Antibody changes at the surface of a Shinella DUF3572 protein

The target is a DUF3572 domain-containing protein from an unclassified Shinella, possibly a single domain of it: MKSQKDTAAGQDADATAVAILGWLAGEPELLSRFLALTGVSPAEVRSAVNDPGFLAGLLDFLMSHEPTLIAFSEATGIAPEAVVNAHSILSGPFGGGDV

The starting antibody Fv, with heavy (HC) and light (LC) chains each numbered sequentially: VH: QVQLVQSGAEVKKPGSSVKVSCKASGGSISDFVIGWVRQAPGQGLEWVGSVLPLYDVTNYARKFQGRVTITADKSSNIAYMELTSLRFEDTAVYYCARGPDRDDDDDYYDYLFLMGVWGQGTTVTVSS VL: QSALTQPPSASGSPGQSVTISCTGTYNDIKRSNLVSWYQQHAGKVPKLMIFEVSKRPSGVPDRFSGSKSGNTASLTVSGLQAEDEADYYCSSGNFFRRSVVFGGGTKLTVL

Structure prediction before any mutation:
């Protein structure tokens, strides 16, 4: 039952979310905005990456603002569809609505 | 500037379904989250769920999982909320709402959770 | 039921200030800056008054202000006017939960 989130697809979704955080590290105003919206302090970021809710939050942040999502995609080569798919995987069946 | 106009009141029997529409004019819904909130008579606001039409991403309150489907038709600029297996406690006014316009402040990243423009509400009455 | 607790009622005289509290968990209020306040007059649709704890949308008078301390968010209405008589709801959004929760509402009466 939990194996699907512990699979290669789940690890790819985690990697996509972590790539967003890596990109935000070069975008200090956006990173500061994300941390302010979520209430995560800079000191908490390292431990927060182990929290699936934090990783899902990075995906939500981009998906809720299309110009930012496009900028990320252009900078990294990661397609917007990959971000949407990662969000679906990390959000789980009860948090993200229907299949 | 944008306006949301909802479909008319519905009277339904228990066990049936209702589908409420929410048509936007004066602005697109494509890249905005459309939220659905209900209010039972004399009660407070209760979030039902949302859709981001651009990517067809939905979120539902746990209470409604399995009974609600929220969709959007980007070409017609209409969002829908369908609630099935209706019960007496589903009697409420159902509102759709869109996030605020971005033109005044490009710093808005709280669109998933803000309901800045509201439809007029659709009364759904479940009675036998 | 509600993850956010508001007093059921509040009151003040014209010209006074009134503060409505909204208490939640660490994750709903203290950690999250996605706290909003909605005003609803009887028979009307809700109106967004405050977002991101303390920001006002265009067209909302500056006598409406928001803040938070610990697990409690507060809406303060200063210079109270008769038109401020309404129900007020706090809400919390959270990127991690991908949902919105509302407080139970506070009926503000202007005496």
């Amino acid at each position: 039952m939990k194996s699907q989130k512990d699979t290669a697809a789940g690890q790819d979704a985690d990697a996509t979310a972590v790539a967003i955080l890596g990109w935000l590290a070069g975008e200090p105003e956006l990173l500061s905005r994300f941390l302010a919206l979520t209430g995560v302090s800079p000191a908490e970021v390292r431990s927060a990456v182990n929290d699936p809710g934090f990783l899902a939050g990075l995906l939500d942040f981009l998906m809720s603002h299309e110009p930012t999502l496009i900028a990320f995609s252009e900078a990294t080569g990661i397609a917007p569809e990959a971000v949407v798919n990662a969000h679906s995987i990390l959000s789980g069946p009860f948090g993200g609505g229907d299949v | 500037q944008v306006q949301l106009v909802q479909s008319g009141a519905e009277v339904k029997k228990p066990g049936s379904s209702v589908k409420v529409s929410c048509k936007a004019s004066g602005g697109s819904i494509s890249d905005f989250v459309i939220g659905w909130v209900r209010q039972a008579p004399g009660q407070g606001l209760e979030w039902v769920g949302s859709v981001l039409p651009l990517y067809d991403v939905t979120n539902y309150a746990r209470k409604f999982q399995g009974r609600v489907t929220i969709t959007a038709d980007k070409s017609s600029n209409i969002a829908y909320m369908e609630l099935t297996s209706l019960r007496f406690e589903d009697t409420a006014v159902y509102y759709c709402a869109r996030g605020p316009d971005r033109d005044d402040d490009d710093d808005y990243y709280d669109y998933l959770f803000l309901m800045g423009v509201w439809g007029q509400g659709t009364t759904v009455t479940v009675s036998s | 039921q509600s993850a956010l607790t508001q007093p059921p009622s509040a009151s003040g005289s014209p010209g006074q200030s009134v503060t409505i509290s909204c208490t939640g968990t660490y994750n709903d209020i203290k950690r999250s800056n996605l706290v909003s306040w909605y005003q609803q007059h009887a028979g009307k649709v809700p109106k967004l008054m405050i977002f991101e704890v303390s920001k006002r949308p265009s067209g909302v008078p500056d006598r409406f202000s928001g803040s938070k301390s610990g697990n409690t968010a507060s809406l303060t209405v200063s210079g109270l006017q008769a038109e401020d008589e309404a129900d007020y709801y706090c809400s919390s959004g959270n990127f991690f939960r991908r949902s919105v929760v509302f407080g139970g509402g506070t009926k503000l009466t202007v005496l």

All structures and binding effects here are computed, not measured.

Step 1 is HC Y108W in CDR-H3, where the tyrosine only grazes target Arg33. The thing to know about this change is that it leaves the predicted interaction about the same. Tryptophan packs against target Leu30, Phe61 and His65, but HC Tyr109 already touches these and now loses His65, so the larger ring may mostly redistribute contact. The starting design remains the reference, the best design so far.

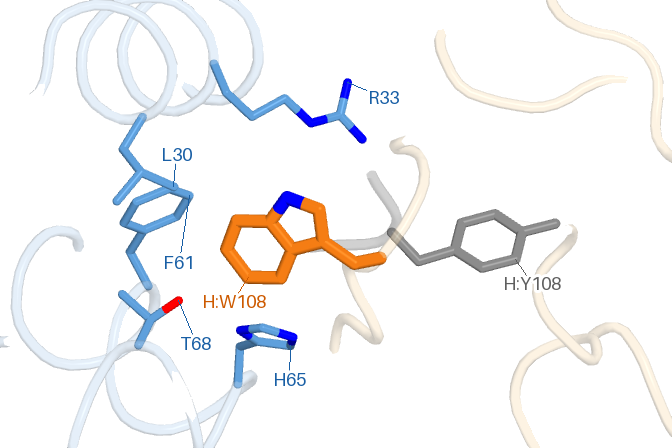
HC Y108W near target Leu30, Arg33, Phe61 and His65, with the old side chain gray, the new one orange and target residues blue. Each close-up shows one of several predicted models, with close polar atoms joined by dashes; a bond that most other predictions lack is treated as absent in the text.

Step 2, HC Y109M, replaces that neighboring tyrosine, which lies against target Leu30, Arg33, Phe61 and His65. The predicted binding verdict is favorable, and this becomes the reference. Methionine makes no lasting contact with the target, so the contacts do not explain the gain.

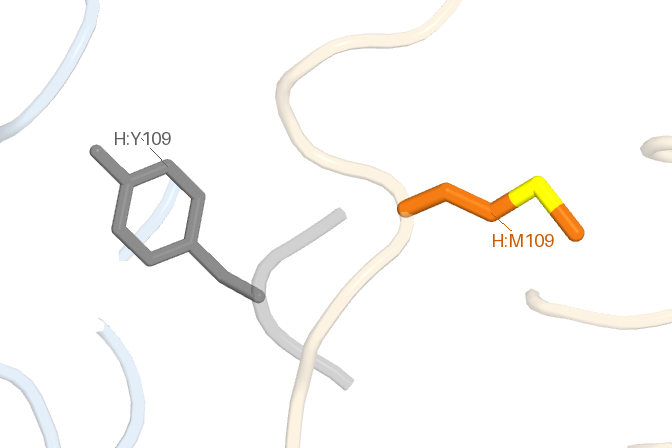
HC Y109M, with the old binder laid onto the new pose and no target residue close enough to draw.

Step 3 combines HC M109N + D110S + G116I in CDR-H3. Of the old residues, only Asp110 reaches the target, brushing Arg33. Together the changes improve the expected affinity, and all are carried forward. Asn109 packs and hydrogen-bonds with target Arg33, Ser110 grazes Arg33 and Leu37, and Ile116 makes no steady contact. Target Glu66 gains a hydrogen bond from HC Tyr55 and a salt bridge from HC Arg102, and no longer sits near the like-charged HC Asp31. Better polar pairing may help, but no single change can be credited.

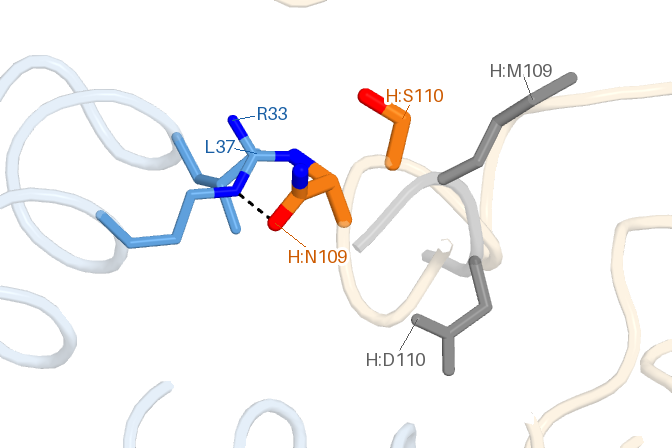
HC M109N + D110S near target Arg33 and Leu37, with the old binder laid onto the new pose.

Step 4 is LC L34H in CDR-L1, where leucine now lightly touches target Leu37. The thing to know is that it greatly weakens the predicted interaction, so the reference stands. Histidine packs against Leu37 and hydrogen-bonds to its backbone. The added contacts do not account for the loss, though a polar ring may be costly to bury beside a leucine.

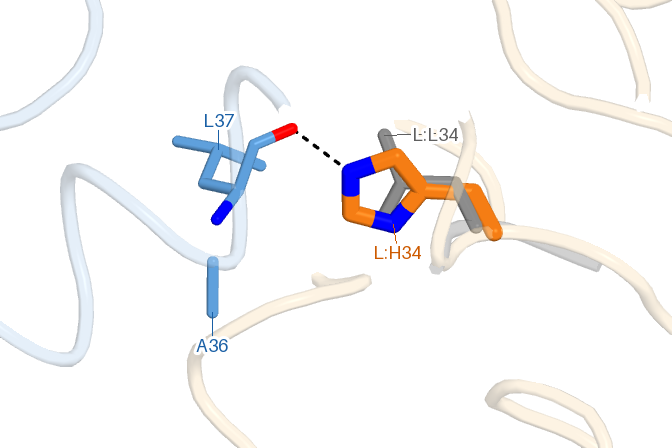
LC L34H beside target Ala36 and Leu37.

Step 5 is HC D103K in CDR-H3, whose aspartate skims target Glu66 and Pro67. Here the computed verdict is favorable, and Lys103 joins the reference. Lysine packs against Glu66, while HC Tyr55 and Arg102 lose their hydrogen bond and salt bridge to that residue. Swapping a negative charge for a positive one beside a glutamate probably helps, even without a new salt bridge.

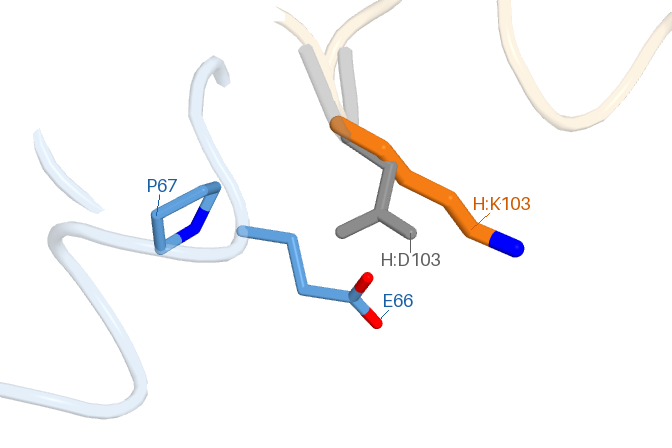
HC D103K beside target Glu66 and Pro67.

Step 6 joins HC Y55N + R102H with LC R31D. HC Tyr55, in CDR-H2, rests on target Met63 and Val84, and HC Arg102 hydrogen-bonds to the backbone of Met63 and Glu66. LC Arg31 contacts target Gly39 and forms a salt bridge with Glu44. Introduced together, the changes severely compromise the predicted affinity and are dropped. The complex cannot be modelled reliably. Losing aromatic packing and positive charge near two glutamates could each contribute.

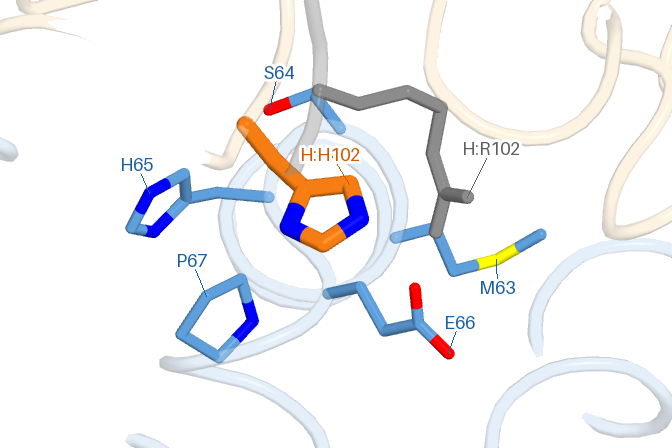
HC R102H beside target Met63, Ser64, His65, Glu66 and Pro67.

Step 7, LC R31K, changes only the CDR-L1 arginine that pairs with target Glu44 and packs and hydrogen-bonds at Gly39. This leaves the modelled interaction essentially alone, and the reference keeps arginine. Lysine makes only glancing contact with both residues, suggesting that arginine's exact contacts are dispensable, at least while the positive charge remains.

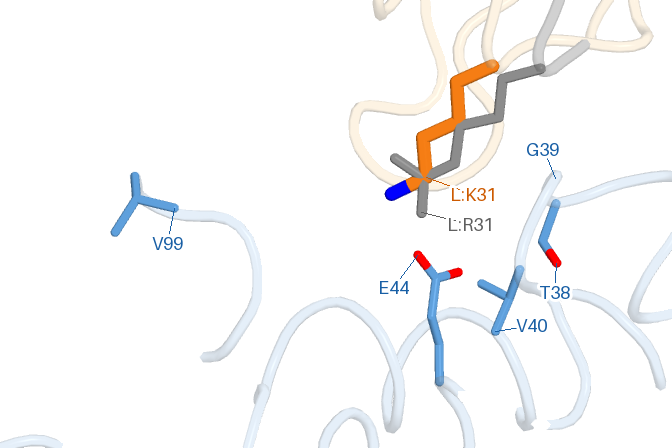
LC R31K near target Gly39 and Glu44.

Step 8 joins HC D106Y with LC F95Q + R98N. HC Asp106 has no steady target contact. In CDR-L3, Phe95 packs against target Leu37, Thr38, Gly57, Asp60 and Phe61, and Arg98 forms a salt bridge with Asp60. The predicted verdict is strongly unfavorable, and the reference stands. No dependable binding arrangement emerges. Removing both the ring and the salt bridge is a plausible cause, though the three effects cannot be separated.

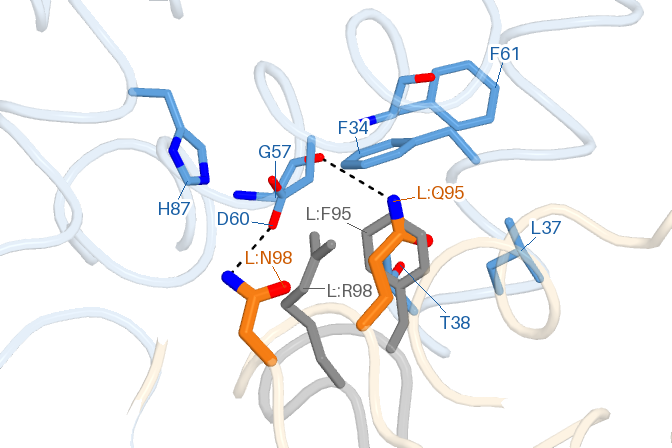
LC F95Q + R98N near target Leu37, Thr38, Gly57, Asp60 and Phe61.

Step 9 is LC F96G, also in CDR-L3. The phenylalanine spreads over target Thr38, Val40, Gly53, Phe54, Gly57 and Val99. With glycine, the expected affinity is compromised, and the change is discarded. Only faint contacts with Gly53 and Val99 remain at this position. New contacts between the LC and target Leu37 and His87 apparently cannot make up for uncovering this largely nonpolar patch.

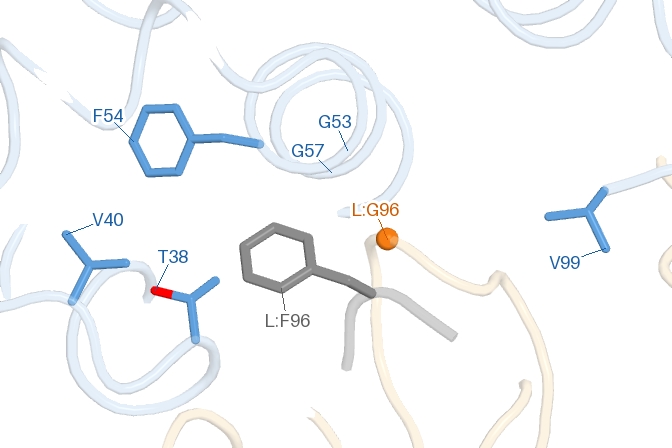
LC F96G at the patch around target Val40, Gly53, Phe54 and Gly57.

Step 10, LC F96S, replaces the same ring on the same patch. It weakens the predicted interaction, so Phe96 stays. Serine just brushes target Gly53, Phe54 and Gly97, and HC Arg62 gains a salt bridge to target Asp98. A small polar side chain probably covers too little of this surface.

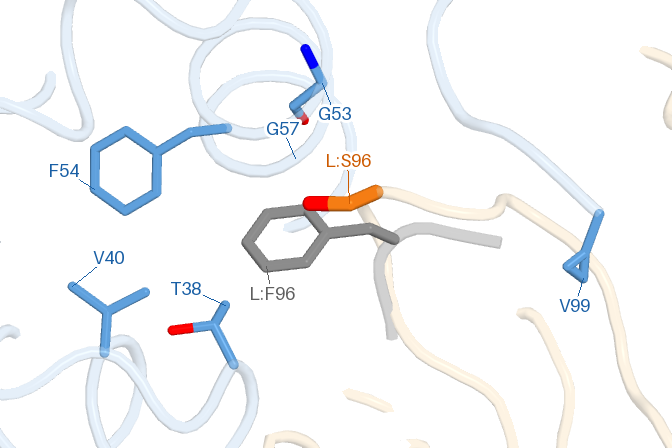
LC F96S near target Thr38, Val40, Gly53 and Phe54.

Step 11 is LC R97M, whose arginine lies against target Asp98. The computed binding verdict is neutral, and the reference is unchanged. Methionine has no persistent target contact, so this touch near the end of the target chain seems to contribute little.

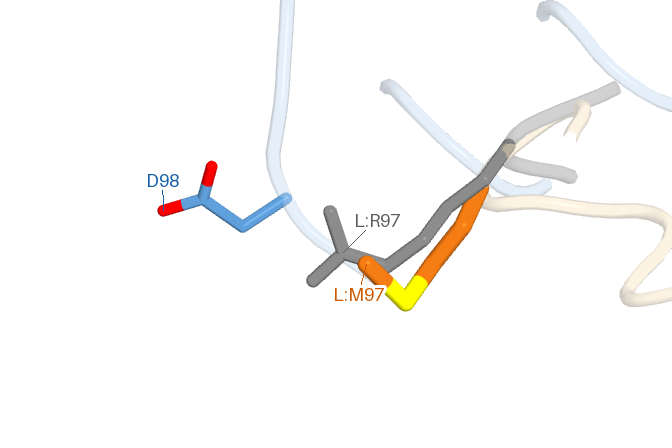
LC R97M near target Asp98.

Step 12, LC F96I, returns to the ring that covers target Val40, Phe54 and their neighbors. The predicted affinity is compromised, and isoleucine is not kept. It packs only against target Gly53. Read with glycine and serine, this suggests that being hydrophobic is not enough: the patch seems to need the reach and flat face of a ring.

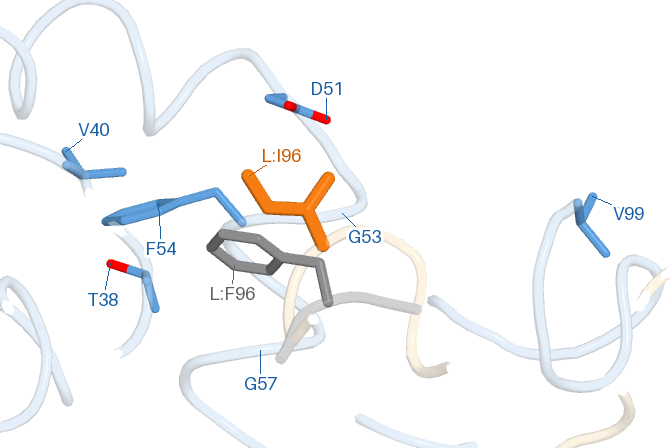
LC F96I near target Val40, Gly53, Phe54 and Gly57.

Step 13 is HC L52F in CDR-H2, where leucine has no stable hold on the target. The thing to know here is that the change strengthens the modelled interaction, giving a new reference. Phenylalanine reaches target Ser64. HC Tyr55 takes over from HC Arg102 in hydrogen-bonding to the backbone of target Met63, and Arg102 regains its salt bridge with Glu66. The larger side chain probably fills a gap and helps position its neighbors.

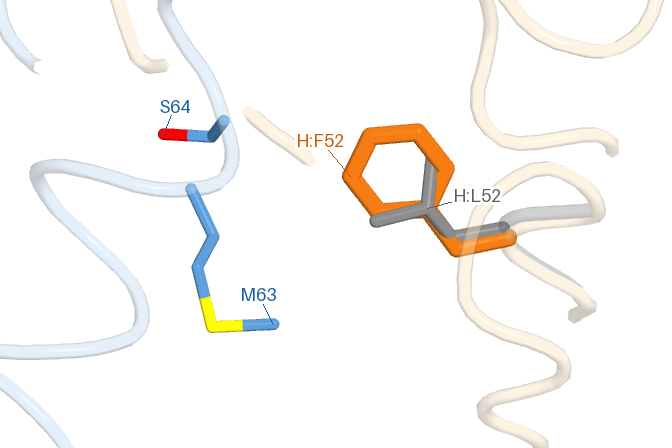
HC L52F beside target Met63 and Ser64.

Step 14 joins HC R102S with LC F96M + R97F. HC Arg102 holds target Glu66 through packing, a salt bridge and a backbone hydrogen bond. LC Phe96 covers its nonpolar patch, and LC Arg97 grazes target Asp98. The predicted verdict is strongly unfavorable, and none is kept. HC Ser102 retains only the backbone bond, LC Met96 misses target Gly53 and Gly57, and LC Phe97 packs against target Val99. HC Phe52 and Tyr55 also lose their Ser64 contact and Met63 hydrogen bond. Loosening both sides of the interface likely explains the size of the drop.

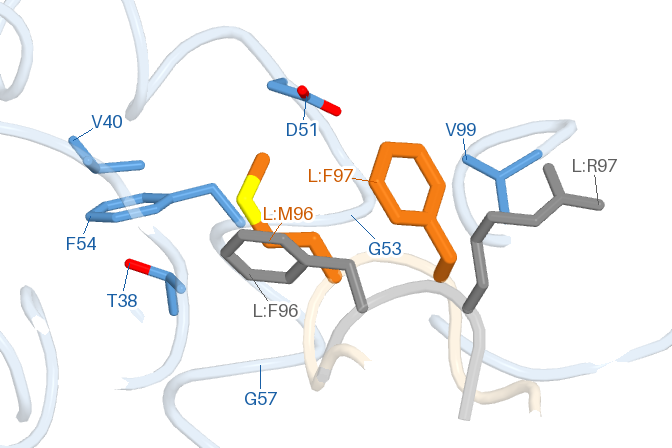
LC F96M + R97F near target Thr38, Val40, Phe54 and Val99.

Step 15 is LC F95L, replacing the ring set against target Leu37, Thr38, Gly57, Asp60 and Phe61. Introduced into the binder, it sharply reduces the expected affinity, and the reference stands. Leucine keeps the first three contacts and adds target Phe34, but loses Asp60 and Phe61, while LC Phe96 slips off Gly57. The site appears to need an aromatic ring long enough to reach Phe61.

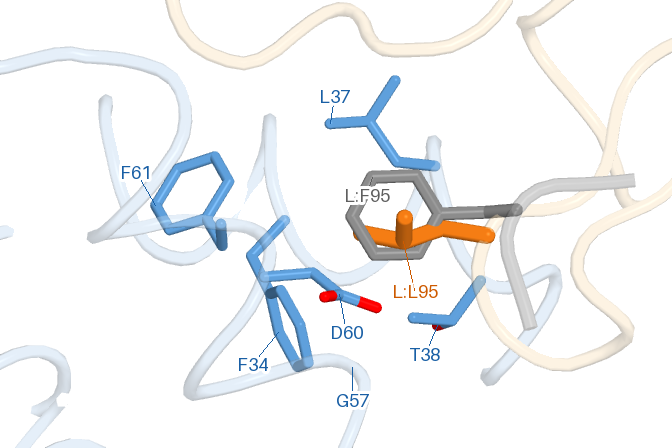
LC F95L among target Phe34, Leu37, Thr38, Gly57, Asp60 and Phe61.

The best design comes from step 13. It carries HC L52F + D103K + Y109N + D110S + G116I with the original LC, and is predicted to bind far better than the start: VH: QVQLVQSGAEVKKPGSSVKVSCKASGGSISDFVIGWVRQAPGQGLEWVGSVFPLYDVTNYARKFQGRVTITADKSSNIAYMELTSLRFEDTAVYYCARGPDRKDDDDYNSYLFLMIVWGQGTTVTVSS VL: QSALTQPPSASGSPGQSVTISCTGTYNDIKRSNLVSWYQQHAGKVPKLMIFEVSKRPSGVPDRFSGSKSGNTASLTVSGLQAEDEADYYCSSGNFFRRSVVFGGGTKLTVL

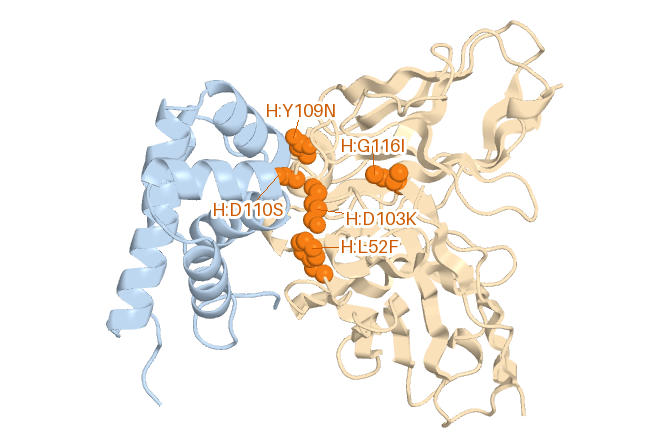
The final complex, with the target pale blue, the binder pale orange and side chains that differ from the start as orange spheres.

For this target, the predictions favor two aromatic anchors: LC Phe95 between target Leu37 and Phe61, and LC Phe96 over target Val40, Gly53 and Phe54. Every smaller replacement tried at either position fares worse. They also favor HC Phe52 against target Ser64 and positive side chains at HC 102 and 103 near target Glu66, with the evidence clearest for 103.

Small polar residues appear to suit HC 109 and 110, which in the final model hydrogen-bond to target Arg33, Phe61, Ser64 and His65. HC Tyr55 on target Met63 and Val84, and LC Arg98 paired with target Asp60, look worth keeping, though neither is tested alone. LC 31 tolerates lysine, and LC 97 methionine. The predictions argue against shrinking the anchors, placing histidine at LC 34 beside target Leu37, or putting an acid at HC 103 next to target Glu66.